# Reading a two-helix binder against a WXG100 family secretion target

The target is a WXG100 family type VII secretion target from Streptomycetaceae.

Target sequence: MGSMSLHYAGIDSAITDLEAHSKTMHEAMTSLQDYLNSKINHELQGDYAVAAGQLATTLHNADGQMTQKITAAHQALTEIRNVIKDADMRASTHFDHVQG

Starting binder, the first reference: MARRLARDLVSLSEFVDDFSYFIDLLTSAIDKFIRAVPDSDDEIGRYFDRINEEFEDLLRSLRRAAR

Predicted starting complex, target first:
Amino acid sequence: MGSMSLHYAGIDSAITDLEAHSKTMHEAMTSLQDYLNSKINHELQGDYAVAAGQLATTLHNADGQMTQKITAAHQALTEIRNVIKDADMRASTHFDHVQG
Amino acid sequence: MARRLARDLVSLSEFVDDFSYFIDLLTSAIDKFIRAVPDSDDEIGRYFDRINEEFEDLLRSLRRAAR
């Protein structure tokens, strides 16, 4: 573990939390979708099957939309971490001449 | 560099608000199902409780990072 600023450690923790919680949440949503689909295929009739299907569809759509949002948040957090790292390197290596 | 960092932090704050909206939509949909199917078993409720808990923890972590 290298030397880190307070901002870097906080961002790194947020990335770790995002990855862990989003994975667990996705697994829970997928498990519920599978459970509902199993009830539809093996047990439910009529109105109950329709209601379970509607919920499973809502979960599927929400999971997809949230995955897109989570990916964007992950990219933003990663960029913040890269900016902090890049700023630290630039400050230490060059004051007279800037290279892209 | 400071501007890129500030912009990314503002973007994360806006994302937290959007994510709260998705939590509300999902909560409403599951609540509607539970009310419409009174015999819905406890398993659906347990999955929902777990999903809510993970949402709240993630939301808290993102709001901390966005401040």

Every structure, contact and outcome below comes from a computer model's predictions; nothing was measured in a laboratory.

## Around I80 and H21

What happens when L to Q at position 9 is combined with E to Y at position 54? In the reference, L9 on the binder's first helix rests against the target's I80. E54, on the second helix, hydrogen-bonds to the target's H21 and touches T24 and M25.

The design is a poorer predicted binder, so the reference stays. The model gives no reliable placement for either new side chain. One likely factor is that glutamine's polar side chain suits the nonpolar I80 less well than leucine does.

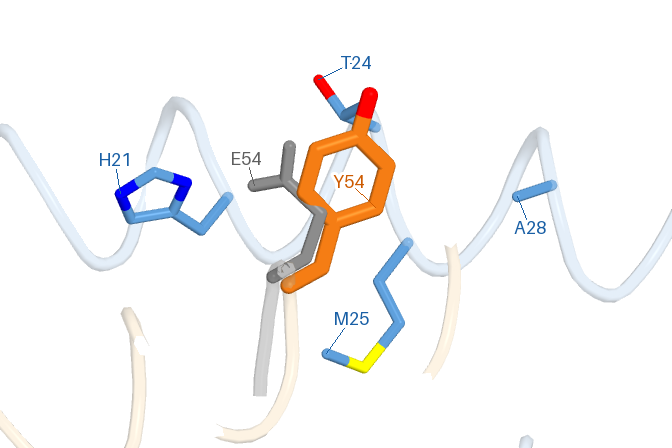
E to Y at position 54, with the old side chain gray, the new one orange and the target's H21, T24, M25 and A28 blue. These views use one predicted model apiece and draw its polar contacts as dashes; only those that persist from model to model count as bonds in the text.

Could D to V at position 8, made together with S to N at position 61, help? D8 sits on the first helix beside the target's I80 and E79, and shares E79's negative charge. S61, on the second helix, hydrogen-bonds to the target's D17.

The predicted effect is negative, and the reference is kept. Valine removes the like charge near E79, yet the pair still loses ground. Without a trustworthy pose, the contacts cannot say which mutation is responsible.

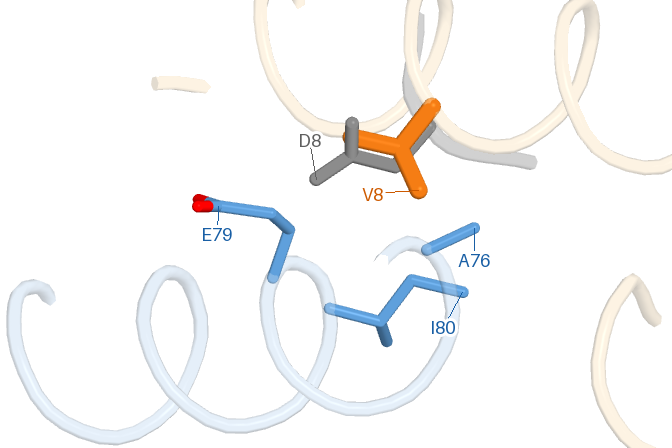
D to V at position 8, shown with the target's A76, E79 and I80.

## Around K69, A87 and the A51–A52 stretch

Two phenylalanines shrink in the next design: F to A at position 15 and F to V at position 33. Both are on the first helix. F15 covers the target's K69, I70 and A73, while F33 lies against A51, A52 and L55. How much does their size matter?

This is a poorer predicted binder, and the reference does not change. The new contacts can't be read with confidence. Both replacements are smaller and lack a ring, so lost contact area is a plausible cause, though the pair doesn't show how the loss divides.

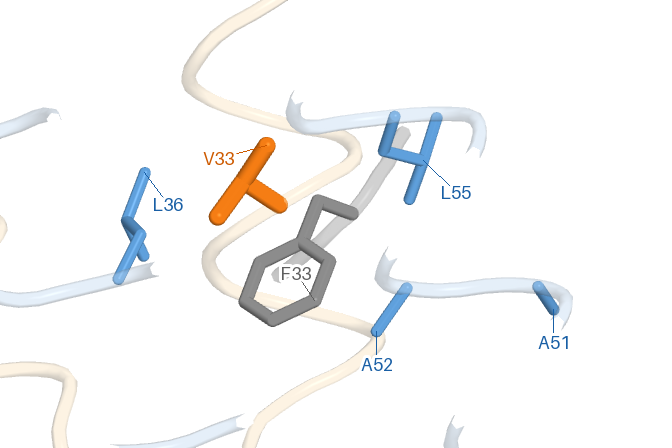
F to V at position 33, shown with the target's L36, A51, A52 and L55.

What about M to Y at position 1 with D to S at position 57? M1 is in the loop before the first helix and touches the target's A87. D57, on the second helix, lies against H21.

Again the predicted effect is negative, and the same reference goes forward. The model settles on no dependable position for Y1 or S57, so the result has no clear explanation in the contacts.

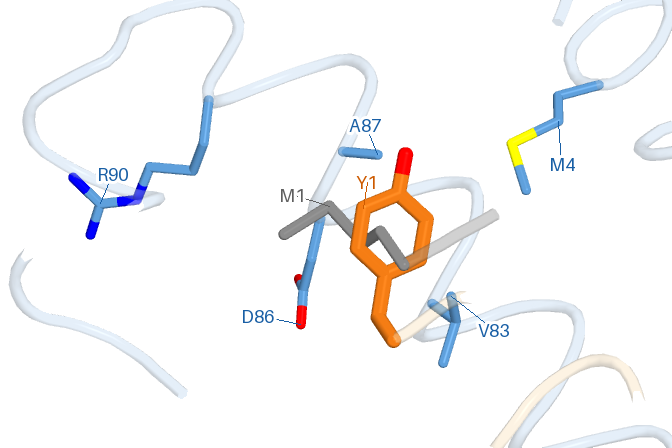
M to Y at position 1, shown with the target's M4, V83, D86, A87 and R90.

Does position 33 accept a flexible side chain? This design pairs F to M there with V to A at position 37, in the loop between the helices. F33 begins on the target's A51, A52 and L55, and V37 on Y48.

The predicted effect is neutral, so the reference is retained. M33 touches L36, Y48, A51 and A52, and A37 still reaches Y48. Methionine is nonpolar and fairly long, which may be why it keeps much of this surface covered. Elsewhere, I51 gains M25 while F55 loses M25 and M66.

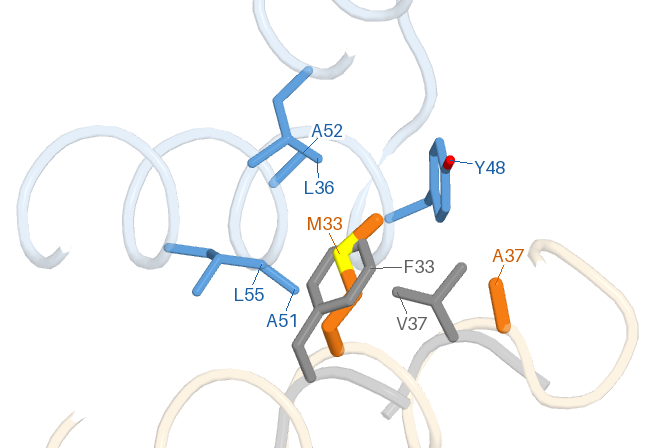
F to M at position 33 and V to A at position 37, shown with the target's L36, Y48, A51, A52 and L55.

Now suppose position 33 goes from F to D, alongside I to A at position 44. F33 still covers A51, A52 and L55 in the reference. I44, on the second helix, nestles against the target's L32, Y35 and L36.

Perhaps surprisingly, this design comes out about level with the reference, which remains in place. The binder shifts: D33 touches L55 and hydrogen-bonds to T58, A44 only grazes L32, and V37 reaches A51 and A52. Those new contacts may offset the lost nonpolar ones.

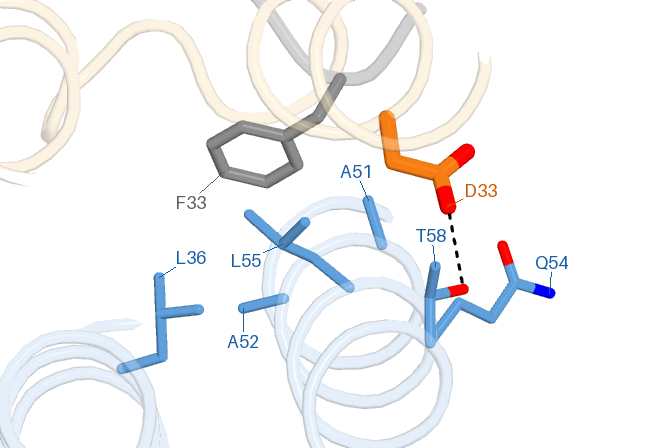
F to D at position 33, shown with the target's L36, A51, A52, Q54, L55 and T58.

## From M25 and M29 to L77

Consider L to Y at position 26 and I to V at position 51. L26, on the first helix, rests on the target's M29. I51, on the second, touches A28 and M29. One side chain grows while the other shrinks; is that a fair trade?

Not according to the model: the design is a poorer predicted binder, and the reference stands. It yields no clear view of the new contacts. Tyrosine is bulkier and more polar than leucine, so a poor fit near M29 is possible, but valine's share is unknown.

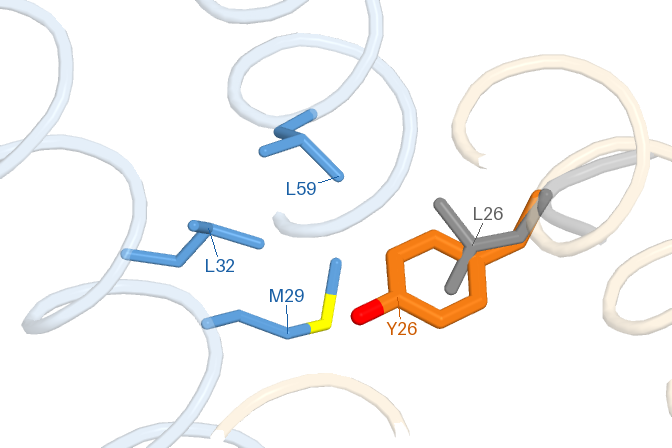
L to Y at position 26, shown with the target's M29, L32 and L59.

Next come F to W at position 19 and F to I at position 33, both on the first helix. F19 sits against the target's M25 and M66; F33 is on A51, A52 and L55. Will a larger ring at one site make up for a missing ring at the other?

The predicted effect is negative, leaving the reference as it was. Neither new side chain is placed reliably. Tryptophan may be too large for its site, or isoleucine may cover less than phenylalanine; the pair can't separate these possibilities.

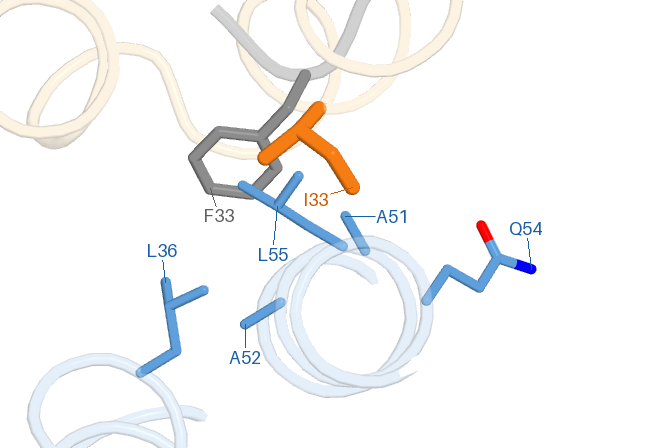
F to I at position 33, laid onto the earlier design's pose, with the target's L36, A51, A52, Q54 and L55.

What if D to H at position 8 is joined by L to R at position 12? D8 lies near the target's E79 and I80. One turn along the first helix, L12 covers A73, A76 and L77.

This proves a poorer predicted binder, and the reference is unchanged. No firm contacts can be listed for H8 or R12. A likely contributor is arginine's positive charge, which is a poor match for the nonpolar surface under L12.

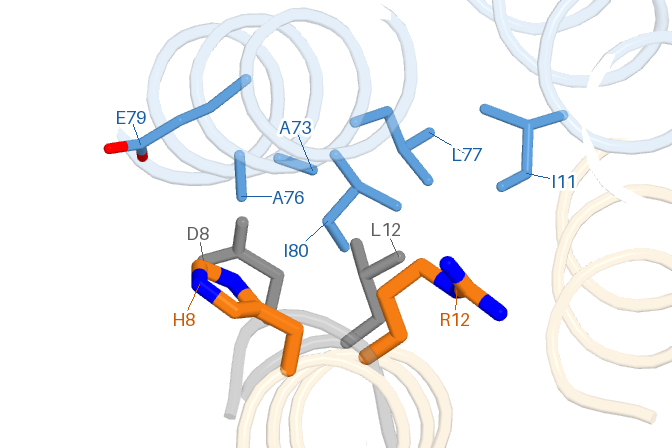
D to H at position 8 and L to R at position 12, shown with the target's I11, A73, A76, L77, E79 and I80.

## Q65 and M66, S31 and L32, and E79

Take F to L at position 22 with K to R at position 32, both on the first helix. F22 touches the target's Q65, M66 and K69, whereas K32 has no lasting contact with the target. Is the phenylalanine ring needed here?

The design is a better predicted binder and becomes the new reference. L22 keeps Q65 and M66 but gives up K69, and R32 still touches nothing steadily. R50 gains T24, while F55 loses M25 and M66. Leucine may simply fit better while staying nonpolar, but the contacts explain the gain only in part.

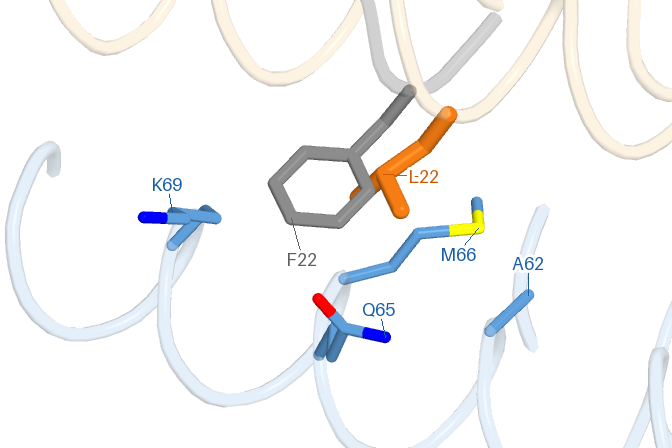
F to L at position 22, shown with the target's A62, Q65, M66 and K69.

Starting from that reference, what do A to R at position 6 and Y to L at position 47 do? A6 is on the first helix without a steady target contact. Y47, on the second, rests on the target's S31 and L32.

The predicted effect is positive, so both mutations are carried forward. L47 holds the same two residues, and R6 still has no steady partner. Leucine's nonpolar side chain suits L32, a possible reason for the gain, though R6 could also contribute.

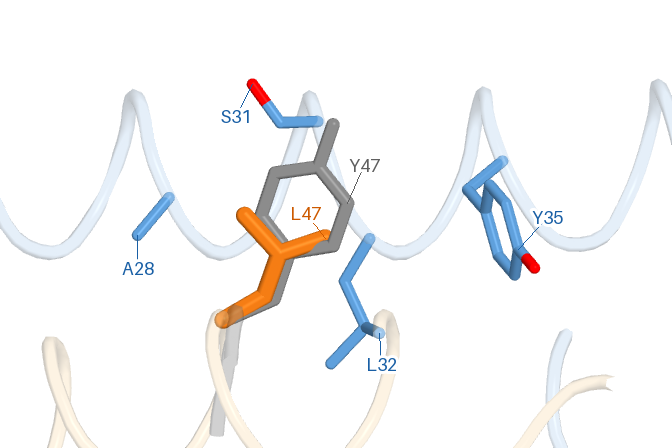
Y to L at position 47, shown with the target's A28, S31, L32 and Y35.

Can polar groups take over from F to N at position 15 and L to D at position 26? On the first helix, F15 covers the target's K69, I70 and A73. L26 now touches M29, L59 and A62.

The model says no, by a wide margin: this is a far poorer predicted binder, and the reference stays put. Its contacts can't be trusted. The probable reason is that a polar and a charged side chain replace nonpolar ones beside mostly nonpolar target residues.

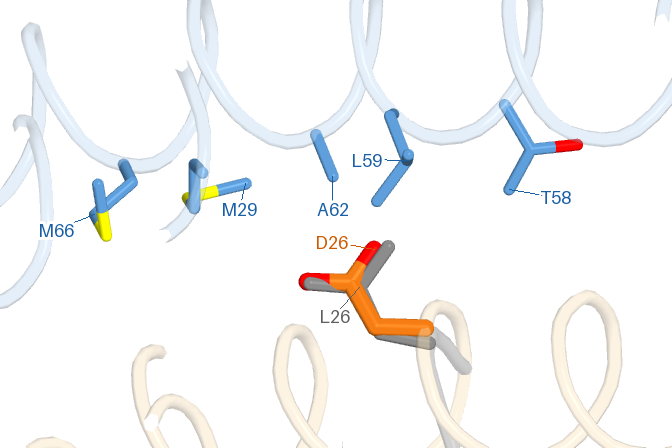
L to D at position 26, shown with the target's M29, T58, L59, A62 and M66.

Position 8 returns with D to A, accompanied by R to M at position 67. D8 still sits by the target's E79 and I80, with a like charge facing E79. R67, in the tail, only brushes H7. Does a small, uncharged residue suit the first site?

The design is a better predicted binder and takes over as the reference. A8 touches A76, E79 and I80, and M67 still just brushes H7. Removing the negative charge near E79 plausibly helps, but the two mutations aren't separated.

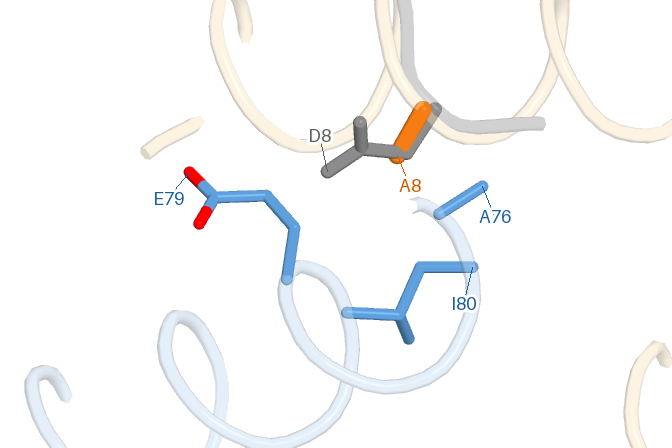
D to A at position 8, shown with the target's A76, E79 and I80.

## Across Y48, Q65 and L77

How does the updated reference respond to F to V at position 33 and F to L at position 48? F33 now covers the target's L36, A51, A52 and L55. F48, on the second helix, barely meets L32.

The predicted effect is strongly negative, and the reference remains. No dependable new contacts emerge. Both mutations remove a ring; since F33 has far more contact with the target, its lost bulk is the likelier problem, but that is not isolated.

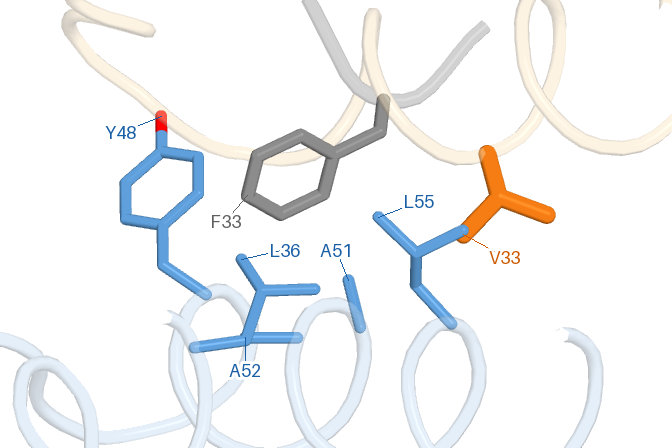
F to V at position 33, shown with the target's L36, Y48, A51, A52 and L55.

If leucine works at position 22, would L to Y there do as well, with L to M at position 58? L22 touches the target's Q65 and M66. L58, on the second helix, lies against L18 and H21.

The answer is a far poorer predicted binder, so the reference is kept. Yet Y22 touches A62, Q65 and M66 and adds a hydrogen bond to Q65, while M58 keeps both its neighbors. These contacts don't explain the drop, and they show that an extra hydrogen bond is no guarantee of a better prediction.

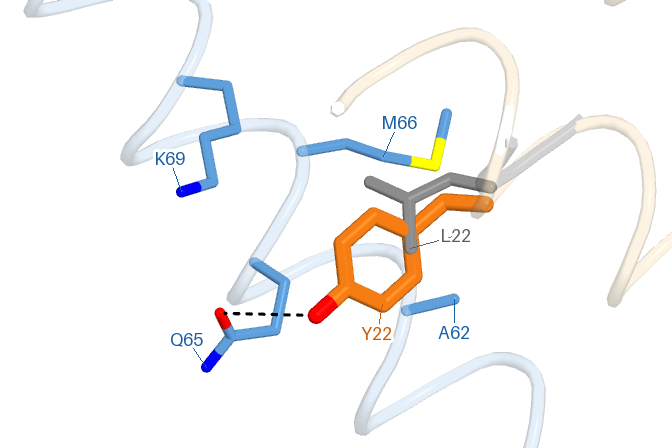
L to Y at position 22, shown with the target's A62, Q65, M66 and K69.

Would more bulk help at the edges, using V to I at position 37 and L to W at position 62? V37 in the connecting loop touches the target's Y48. L62, late in the second helix, touches L77.

The design roughly ties with the reference, which is not replaced. I37 stays on Y48. W62 covers A14, L18 and L77, and its side chain hydrogen-bonds to the backbone of A14. Meanwhile P38 loses Y48 and D57 loses H21, which may cancel the gain.

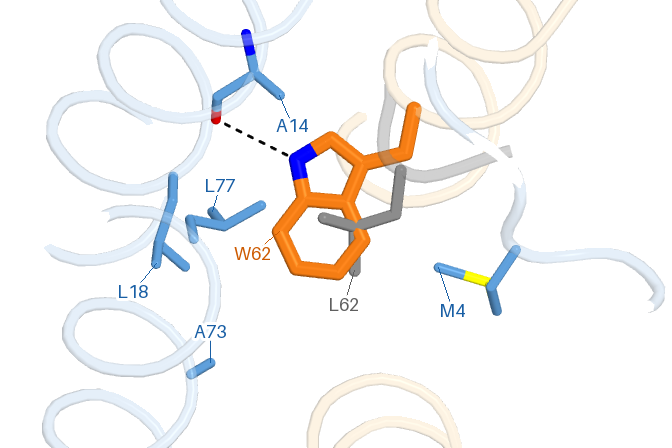
L to W at position 62, shown with the target's M4, A14, L18, A73 and L77.

What does a negative charge do at position 12? Here L to E is paired with M to A at position 67. L12 still covers the target's A73, A76 and L77, and M67 barely meets H7.

The design is a far poorer predicted binder, and the reference holds. The new side chains can't be placed with confidence. Glutamate's charge is ill suited to that nonpolar surface, the most likely reason for the fall.

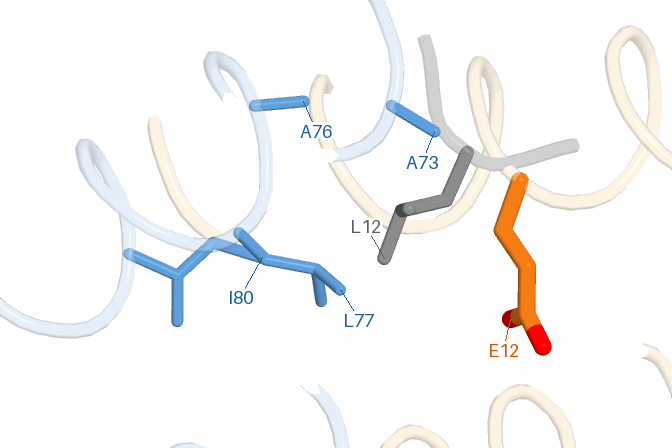
L to E at position 12, shown with the target's A73, A76, L77 and I80.

## Around M66, L59 and K69

Now I to L at position 23 meets L to V at position 26, both on the first helix. I23 has no steady target contact; L26 touches the target's M29, L59 and A62. Can this region be rearranged while staying nonpolar?

It can: the predicted effect is positive, and this design becomes the reference. L23 reaches M66, V26 keeps only L59, and A29 picks up T58. The new contact at M66 may outweigh what the smaller V26 gives up, though the two mutations are not tested apart.

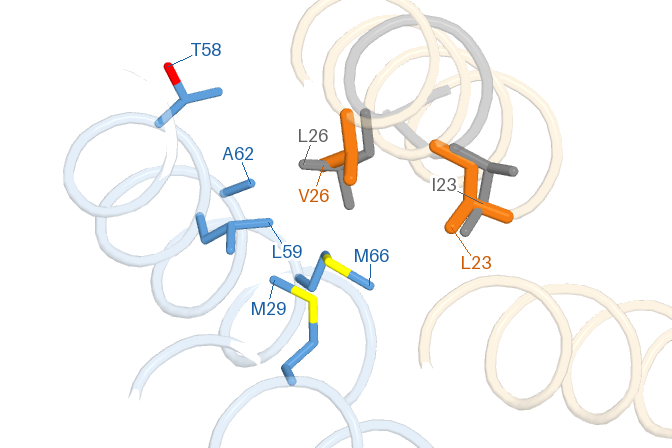
I to L at position 23 and L to V at position 26, shown with the target's M29, T58, L59, A62 and M66.

Does F15 still matter in this reference? F to A at position 15 is tried with V to A at position 37. F15 covers the target's K69, I70 and A73, and V37 touches Y48.

The result is a far poorer predicted binder, so the reference stays. A15 holds only A73, while A37 keeps Y48. F55 gains M25 and M66, but that does not rescue the design. The lost bulk at position 15 is the likeliest cause.

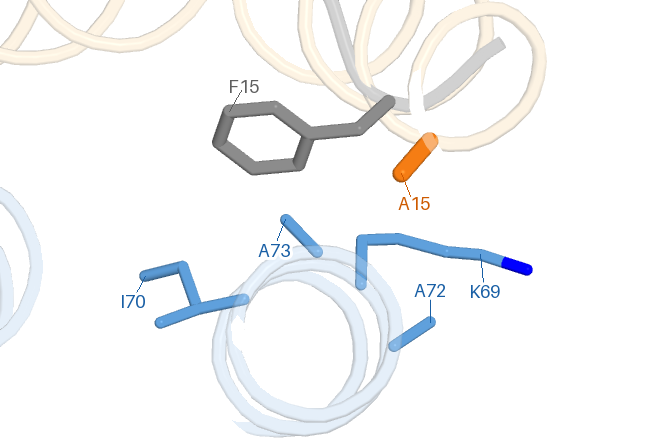
F to A at position 15, shown with the target's K69, I70, A72 and A73.

The best design overall is therefore the one carrying L23 and V26 along with the earlier accepted mutations. It is a far better predicted binder than the starting design.

Final binder: MARRLRRALVSLSEFVDDFSYLLDLVTSAIDRFIRAVPDSDDEIGRLFDRINEEFEDLLRSLRRAAM

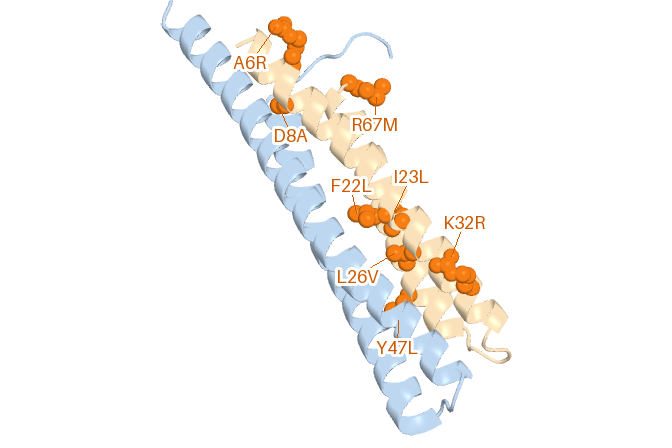
The whole final complex, with the target pale blue, the binder pale orange and the side chains that differ from the start shown as orange spheres.

## What this target wants from a binder

The predictions favor a nonpolar stripe along the binder's first helix. Leucine at position 12 suits the target's A73, A76 and L77; designs with arginine or glutamate there do worse. Phenylalanine at position 15 covers K69, I70 and A73, and every design that replaces it falls behind. Leucine at 22, leucine at 23 and valine at 26 serve the M66 and L59 region, where tyrosine at 22 or 26 and aspartate at 26 appear only in poorer designs.

Position 33 calls for more caution. Phenylalanine is the safe choice over A51, A52 and L55, and valine and isoleucine appear in losing pairs, but methionine and even aspartate appear in pairs that hold level. At position 8, small, uncharged alanine is favored beside E79, although removing the charge isn't enough by itself to ensure a gain.

On the second helix, leucine at 47 suits S31 and L32. Polar partners belong at the edges: in the final model, D18 pairs with K69, D41 with K39, E54 with H21 and S61 with D17. These are sensible contacts to keep, though their individual value is untested.

What to avoid is charge on the A73–L77 surface, lost bulk at position 15, and the assumption that more contacts always mean a better design. Because mutations came in pairs, most of these lessons are strong hints rather than proof.